Side-chain swaps in a minibinder against a Streptomyces primase/polymerase domain protein

The target is a DNA primase/polymerase bifunctional N-terminal domain-containing protein from Streptomyces.

Target sequence: MTDMNEPWTAPPGDGTAVVPIGDVWDVVEAPAETAAWVRQLRRVEAPAIVDPRQGRAWWLIPRGSANPTAWLWHQLQPTVVVRTSGSLIVPHAARSDGLRWVKPHPWGGTYLAQPERLAAVLTLLRSATAARRASVSPFYARGDTDAGPG

Starting binder sequence: MSEKEKKAEKIFMLQLKAAAELLKAMDSLDKKAQRFLTILLHKFLNFGDKISEEKIIEEGKEIVKNEKVDTEKALKIFYEFAKEMRKIRKLQ

Modelled complex:
């Protein structure tokens, strides 16, 4: 059930919940290192869910909001994937260990990212990281459990 | 080599600086203009060595033709970014 007048927020507490994708929001999934750089750029006002053990990160976007630029999101594959179905393990707002929200600083409390701005940031980061492929990043050396393309 | 790694890191940081400037300027655009700029950015970064800047802009305008997009300010931002990126690519 979508409340058109109230923005979605994570439940309070320090646990997790399994939440369906596609009811209120869709998901943009990327490597955790990508999310660290997104935060460094300070141009995405929504937090990312980060799982340091998997080396993965997720942003929430409004349901269906990737559709107008689906071809653009397709171009970011396989590193970045938009998910519109299935479920996501969502940390509660106060969870501080493991799977958790990594918030921008400062943070205005908005959980859903603007898809066009997120896509722009991710596109710029992909372009920039192509030049660094021969270099070992601290995140890949420490937390990359996914043997992705690198 | 240490010198190769230093060069790659310098190029990466220059690209991030150009990205940060573009993203800051992007804040001045409304949502439709931001979408238009994002389309141009994506085409430039993926195909900019294969198609001209003029073709990229033409294709971007076609994609948003029914959206009543004010393209002028977005194009200024795109041109500045494209210029900086071309300078950086010459260092590679």
């Amino acid at each position: 059930m979508t409340d058109m007048n109230e923005p979605w927020t994570a439940p309070p507490g320090d646990g997790t919940a399994v939440v369906p994708i596609g009811d209120v929001w869709d998901v943009v999934e990327a490597p955790a290192e990508t999310a660290a750089w997104v935060r460094q750029l300070r141009r995405v006002e929504a937090p990312a869910i980060v799982d340091p053990r998997q080396g993965r990160a997720w942003w929430l976007i409004p349901r269906g909001s990737a559709n107008p630029t689906a071809w653009l999101w397709h171009q970011l594959q396989p590193t970045v994937v938009v998910r519109t179905s299935g479920s996501l393990i969502v940390p509660h707002a106060a969870r501080s260990d493991g799977l958790r929200w990594v918030k921008p600083h400062p943070w205005g409390g908005t959980y859903l990212a603007q898809p066009e701005r997120l896509a722009a940031v991710l596109t710029l980061l992909r372009s920039a990281t192509a030049a660094r492929r021969a270099s070992v990043s601290p995140f890949y050396a420490r937390g990359d459990t996914d043997a992705g393309p690198g | 080599m240490s010198e190769k790694e230093k060069k790659a890191e310098k190029i990466f940081m220059l690209q991030l600086k150009a990205a940060a400037e573009l993203l800051k300027a992007m804040d001045s655009l409304d949502k439709k203009a931001q979408r238009f700029l994002t389309i141009l950015l994506h085409k430039f970064l993926n195909f900019g060595d294969k198609i001209s800047e003029e073709k990229i802009i033409e294709e971007g305008k076609e994609i948003v033709k029914n959206e009543k997009v004010d393209t002028e300010k977005a194009l200024k931002i795109f041109y500045e970014f494209a210029k900086e990126m071309r300078k950086i690519r010459k260092l590679q």

Every structure and every effect on binding described here is computed, not measured.

1. The first trial makes the binder swaps R35→N and I63→L, and the pair is predicted to be neutral. In helix 2, R35 lies against target P68, T69 and E116 and hydrogen bonds to the P68 backbone, whereas the shorter asparagine only grazes this area. In helix 3, leucine has less contact with target W71 than I63 does. These contacts seem dispensable. The starting design remains the parent sequence, the best so far and the base for the next swaps.

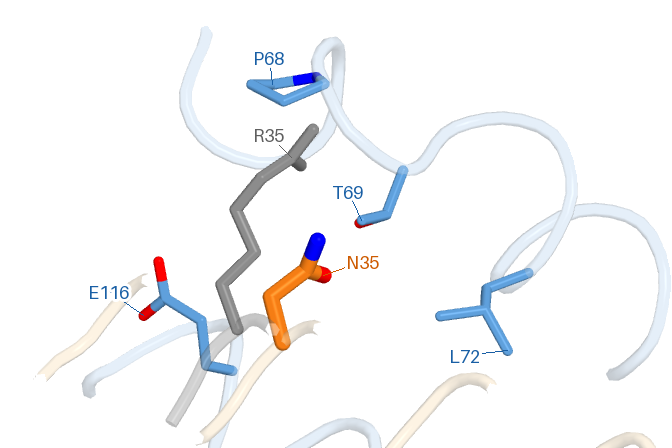
R35→N near target P68, T69, L72 and E116, with the old side chain gray, the new one orange and target residues blue. Dashes in these pictures mark polar contacts in a single prediction; the text follows the consensus of the predictions, so the two can differ.

2. With A19→H and D27→E, both in helix 1, the design is a far poorer predicted binder. In the parent sequence, A19 rests against target L124 and D27 forms a salt bridge with target R117. The variant cannot be placed reliably on the target, so its contacts are unknown. Histidine may be too bulky for the alanine's space, or the longer glutamate may misalign the salt bridge.

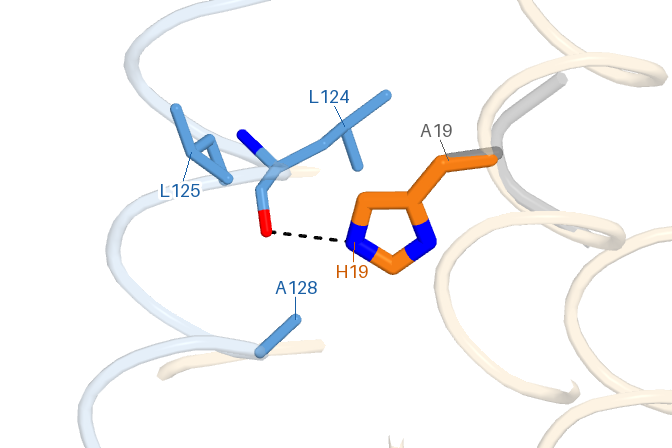
The A19→H site with target L124, L125 and A128.

3. E5→D together with Q34→L is predicted to diminish binding. Binder position 5 stays at the fringe of the interface. In helix 2, Q34 only brushes target R117, while leucine settles against target E116 and R117; elsewhere, binder I63 loses its contact with target W71. Covering charged groups with a side chain that cannot hydrogen bond may cost more than the added packing returns.

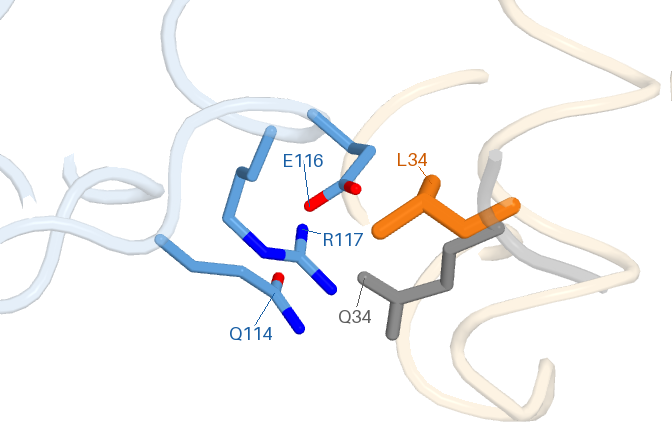
Q34→L beside target Q114, E116 and R117.

4. Q15→K and H42→Q give a design that is superior by the score. Binder position 15 contacts target A128 either way. In helix 2, glutamine keeps the histidine's contacts with target L72, Q75 and T123, and adds hydrogen bonds to the L72 backbone and to T123. Its flexible amide, both a donor and an acceptor, offers a plausible explanation, although neither swap is tested alone. Both are carried into the new parent sequence.

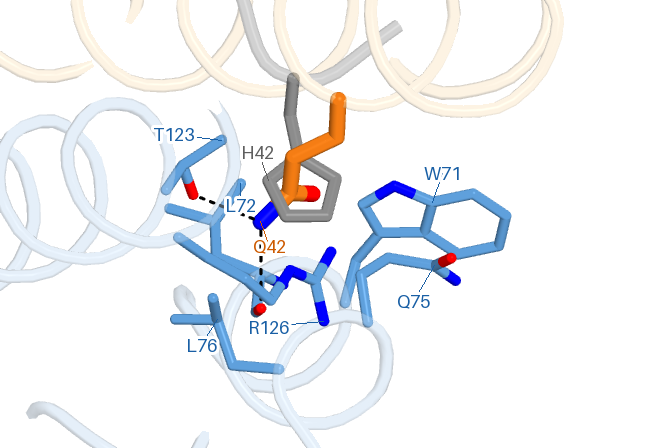
H42→Q among target W71, L72, Q75, L76, T123 and R126.

5. After Q42→Y and I63→M, the design is less likely to bind, by the model. Tyrosine reaches target W71 and hydrogen bonds to target Q75, but gives up the glutamine's bonds to target L72 and T123. Binder T38 also loses touch with target L72. Methionine meets target W71, which I63 does not steadily reach in this parent sequence. Extra contact with the tryptophan apparently cannot replace the glutamine's polar fit.

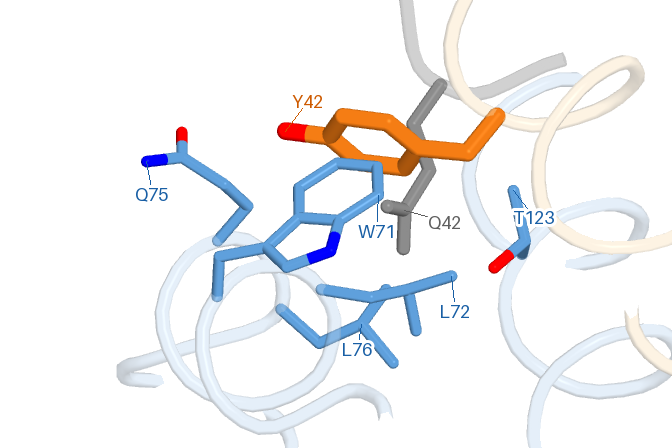
Q42→Y with target W71, L72, Q75, L76 and T123.

6. The helix 2 swaps Q34→G and T38→N are predicted to be deleterious. T38 sits against a nonpolar patch formed by target L72, A119 and A120. Asparagine keeps only A120 of these, though it adds a hydrogen bond to the backbone of target E116. Glycine removes the light contacts of Q34 and tends to destabilize helices, so either a poorer match to the patch or a looser helix could be responsible.

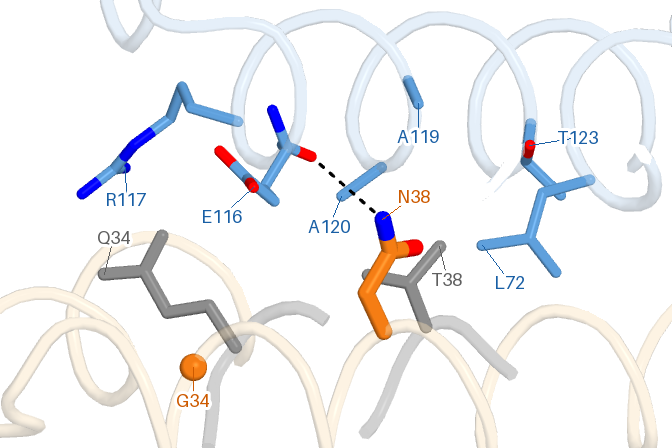
T38→N and Q34→G near target L72, E116, R117, A119, A120 and T123.

7. Combining S2→V with I63→F leaves predicted binding about the same. Binder position 2 has no lasting contact with the target as either residue. Phenylalanine at 63 gains contact with target W71, but bringing these aromatic side chains together yields no evident benefit, and the parent sequence stays as it is.

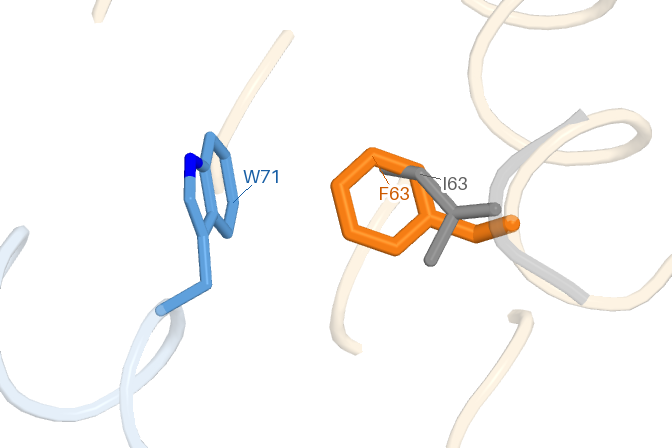
I63→F beside target W71, with the old binder laid onto the new pose.

8. E5→R and A8→G, near the start of helix 1, come out level with the parent sequence by the score. Glutamate and arginine at 5 both skim target S135, while alanine and glycine at 8 both lightly touch target A131 and R132. Tolerance of a charge reversal alongside a lost methyl group suggests that this edge contributes little.

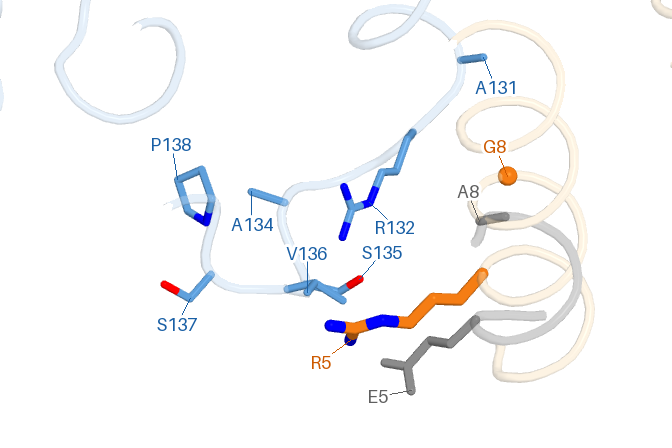
E5→R and A8→G facing target A131, R132 and A134 through P138.

9. E5→L with T38→Q is predicted to diminish binding sharply. Binder position 5 remains peripheral, and glutamine at 38 meets target L72, A119 and A120 just as threonine does, so the contacts do not explain the drop. One possibility is that a long polar side chain fits poorly against this nonpolar patch, which would agree with the asparagine result in trial 6.

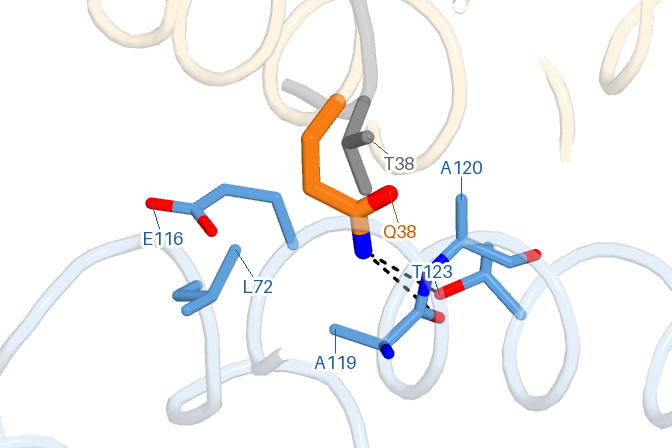
T38→Q with target L72, E116, A119, A120 and T123.

10. The variant carrying E9→R and Q42→R is far inferior by the score. In helix 1, E9 forms a salt bridge with target R132, whereas arginine has the same charge as that partner and makes no stable contact. At 42, arginine lies against target W71 and Q75 without the glutamine's hydrogen bonds to target L72 and T123. Both losses probably matter, but their shares cannot be separated.

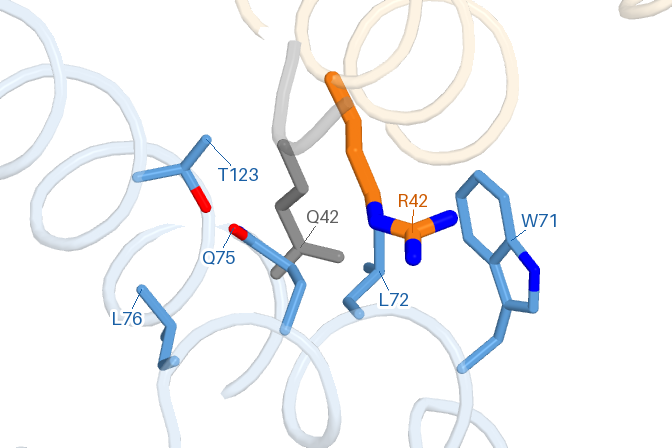
Q42→R among target W71, L72, Q75, L76 and T123.

11. Introducing A20→D and F81→W is predicted to boost binding. In helix 1, A20 hardly reaches target R43, while aspartate forms a salt bridge with it. In helix 4, tryptophan keeps the phenylalanine's contact with target L124. Binder L41 also gains contact with that leucine, and binder K15 hydrogen bonds to the backbone of target S127. The charge pair, the larger ring or both may account for the gain, and both swaps join the parent sequence.

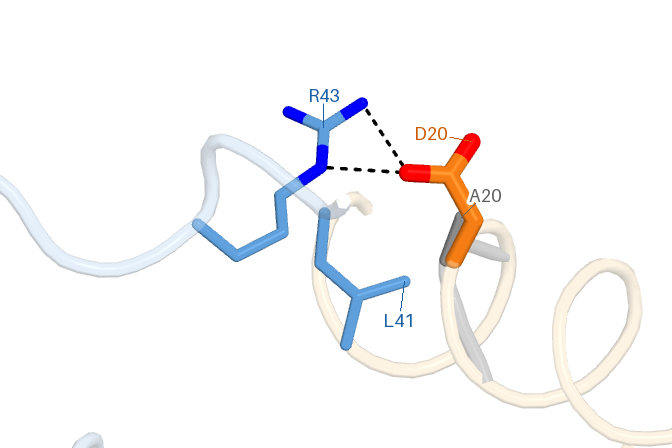
A20→D next to target L41 and R43.

12. T38→V and R86→N make a design about as likely to bind as the parent sequence, by the model. Valine has nearly the shape of threonine and preserves its contacts with target L72, A119 and A120, while binder position 86 stays out of the interface. Set beside trials 6 and 9, this suggests that a compact, branched shape matters more at 38 than the hydroxyl does. Neither swap is kept.

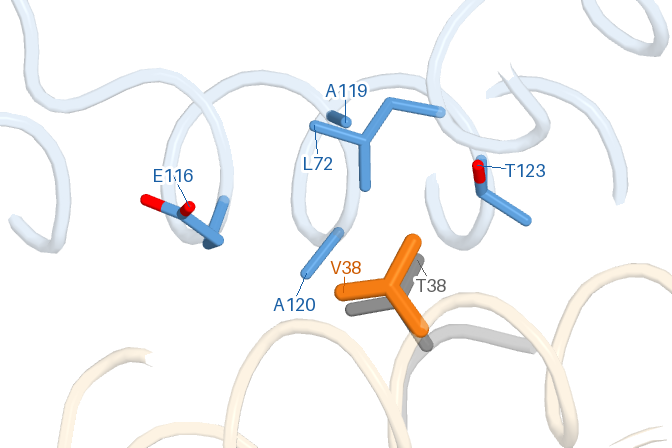
T38→V against target L72, E116, A119, A120 and T123.

13. D20→N plus L45→F yields a poorer predicted binder. Asparagine still hydrogen bonds to target R43 but lacks the charge for a salt bridge. In helix 2, L45 contacts target S127, and phenylalanine spreads onto target T123 and L124 as well, while binder K15 loses its bond to the S127 backbone. The missing charge is a reasonable suspect, though the bulkier ring could also disturb the fit.

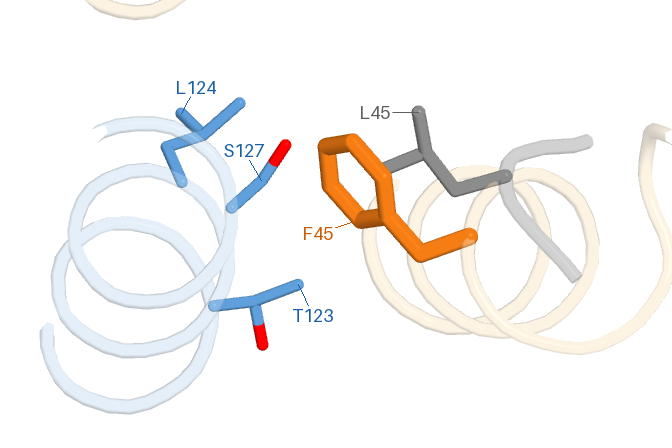
L45→F beside target T123, L124 and S127.

14. The conservative helix 1 swaps I11→V and L16→I are predicted to be neutral. Either residue at 11 only grazes target A131. L16 touches target W37 and A128, and isoleucine retains just A128. Binder Q42 and K43 also lose contact with target W71, so some packing against these target tryptophans appears expendable.

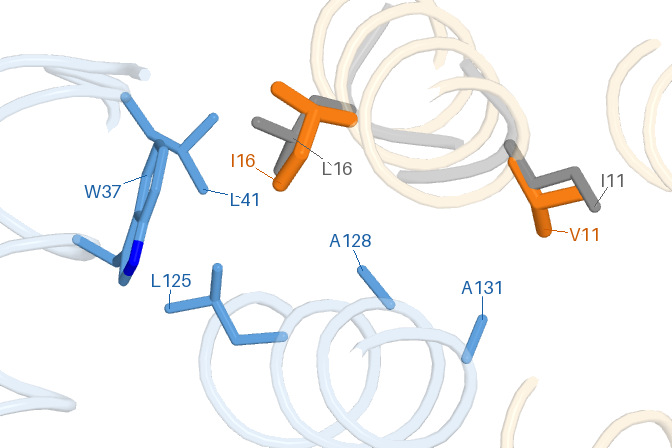
L16→I and I11→V with target W37, L41, L125, A128 and A131.

15. With L16→K and L22→F, the design is inferior by the score. Lysine leaves the leucine's partners, target W37 and A128, and lies against target L41. Phenylalanine at 22 turns a glancing touch on target L124 into fuller contact. Since isoleucine is tolerated at 16, the cost may come from putting a charge in nonpolar surroundings, although an effect of the new ring cannot be excluded.

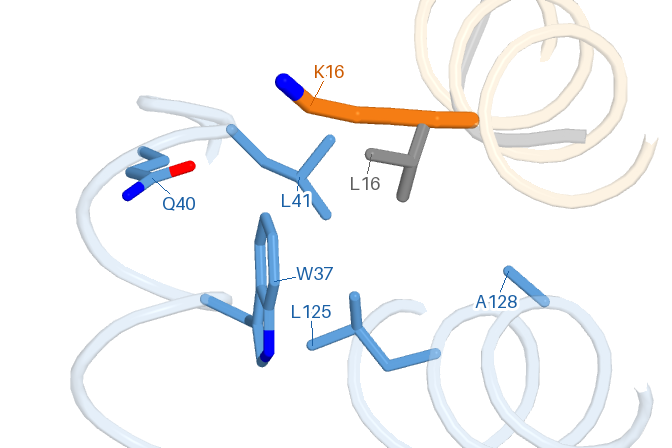
L16→K near target W37, Q40, L41, L125 and A128.

16. A19→I and K43→I leave the design much less likely to bind, by the model. Isoleucine at 19 keeps the alanine's contact with target L124 and adds target L41, while isoleucine at 43 largely loses the lysine's contact with target W71. The bond from binder K15 to target S127 disappears too. Trial 14 loses the K43 contact without penalty, and trial 2 also enlarges A19 and fares very badly, so crowding at 19 is the likelier cause.

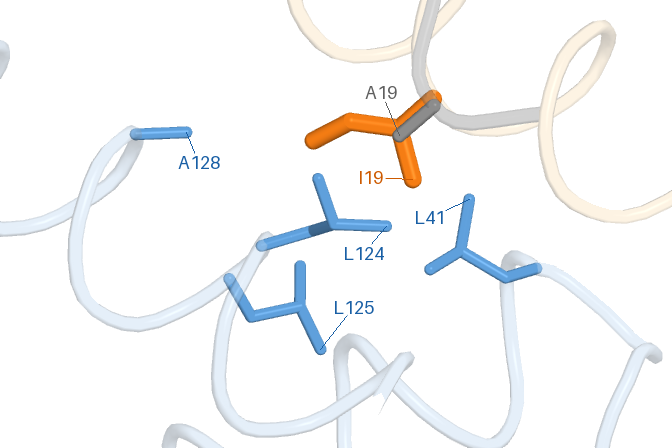
A19→I among target L41, L124, L125 and A128.

17. A8→L paired with K31→P makes no clear difference to predicted binding. Leucine reaches target S135, where alanine only skims target A131 and R132. In helix 2, proline gives up most of the lysine's contact with target E116. These outlying contacts may matter little, or their changes may offset each other, and the swaps are not carried forward.

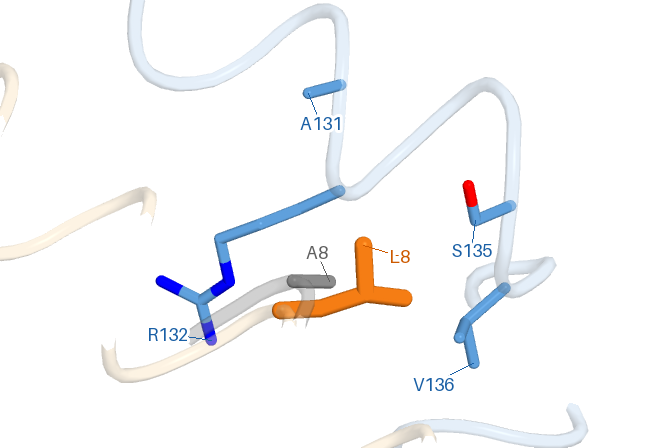
A8→L with target A131, R132, S135 and V136.

18. D20→A and Q42→H, each restoring a starting residue, are together predicted to be deleterious. Alanine loses the salt bridge to target R43. Histidine still touches target W71, L72, Q75 and T123, but lacks the glutamine's hydrogen bonds. Because binder K15 and W81 remain in place, the result supports a contribution from D20, Q42 or both.

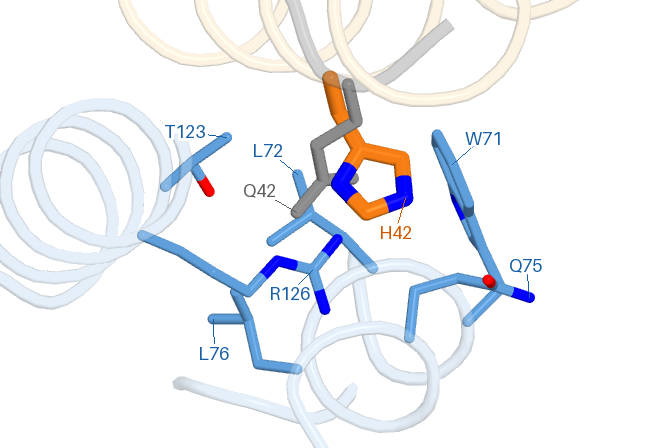
Q42→H among target W71, L72, Q75, L76, T123 and R126.

The best design overall comes from trial 11 and carries Q15→K, A20→D, H42→Q and F81→W. It is a far better predicted binder than the start, and its interface is modelled with confidence.

Final binder sequence: MSEKEKKAEKIFMLKLKAADELLKAMDSLDKKAQRFLTILLQKFLNFGDKISEEKIIEEGKEIVKNEKVDTEKALKIFYEWAKEMRKIRKLQ

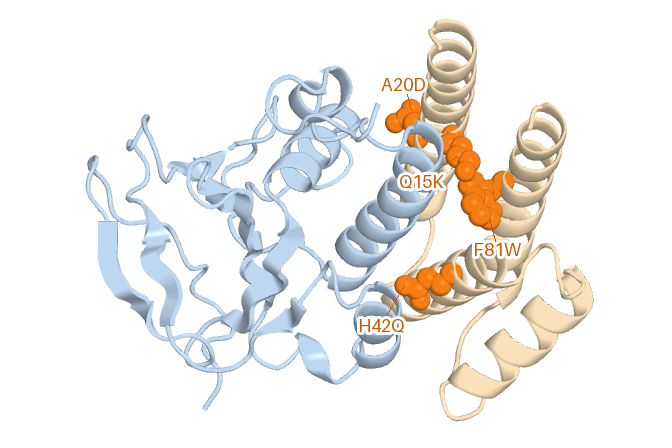
The whole final complex, with the target pale blue, the binder pale orange and the side chains that differ from the start as orange spheres.

The predictions favor a binder that lays a closely fitted nonpolar surface, mostly from helices 1 and 2, along the target helix spanning E116 to R132. Binder A19, L23, L41 and W81 gather around target L124, while binder F12 and L16 cover target W37 and A128. Within this surface, the results point to a very small residue at binder position 19, an aliphatic one at 16, and a compact, branched threonine or valine at 38. Binder F12, L23 and L41 are never swapped, so their roles rest on the modelled contacts alone.

Around that core, the predictions favor acidic residues facing the target's arginines: binder E9 with target R132, binder D20 with target R43, and binder D27 with target R117. At binder position 42 they favor glutamine, which hydrogen bonds to both the target L72 backbone and target T123. Since all swaps come in pairs, each of these preferences is an inference.

The poorer predicted binders suggest avoiding bulk at binder position 19, a positive charge at 9 or 16, an amide at 38, loss of the negative charge at 20, and a ring or arginine at 42. Extra contact with target W71 or the edge near target S135 brings no predicted gain, so matching shape, charge and hydrogen bonds appears to count for more than enlarging the interface.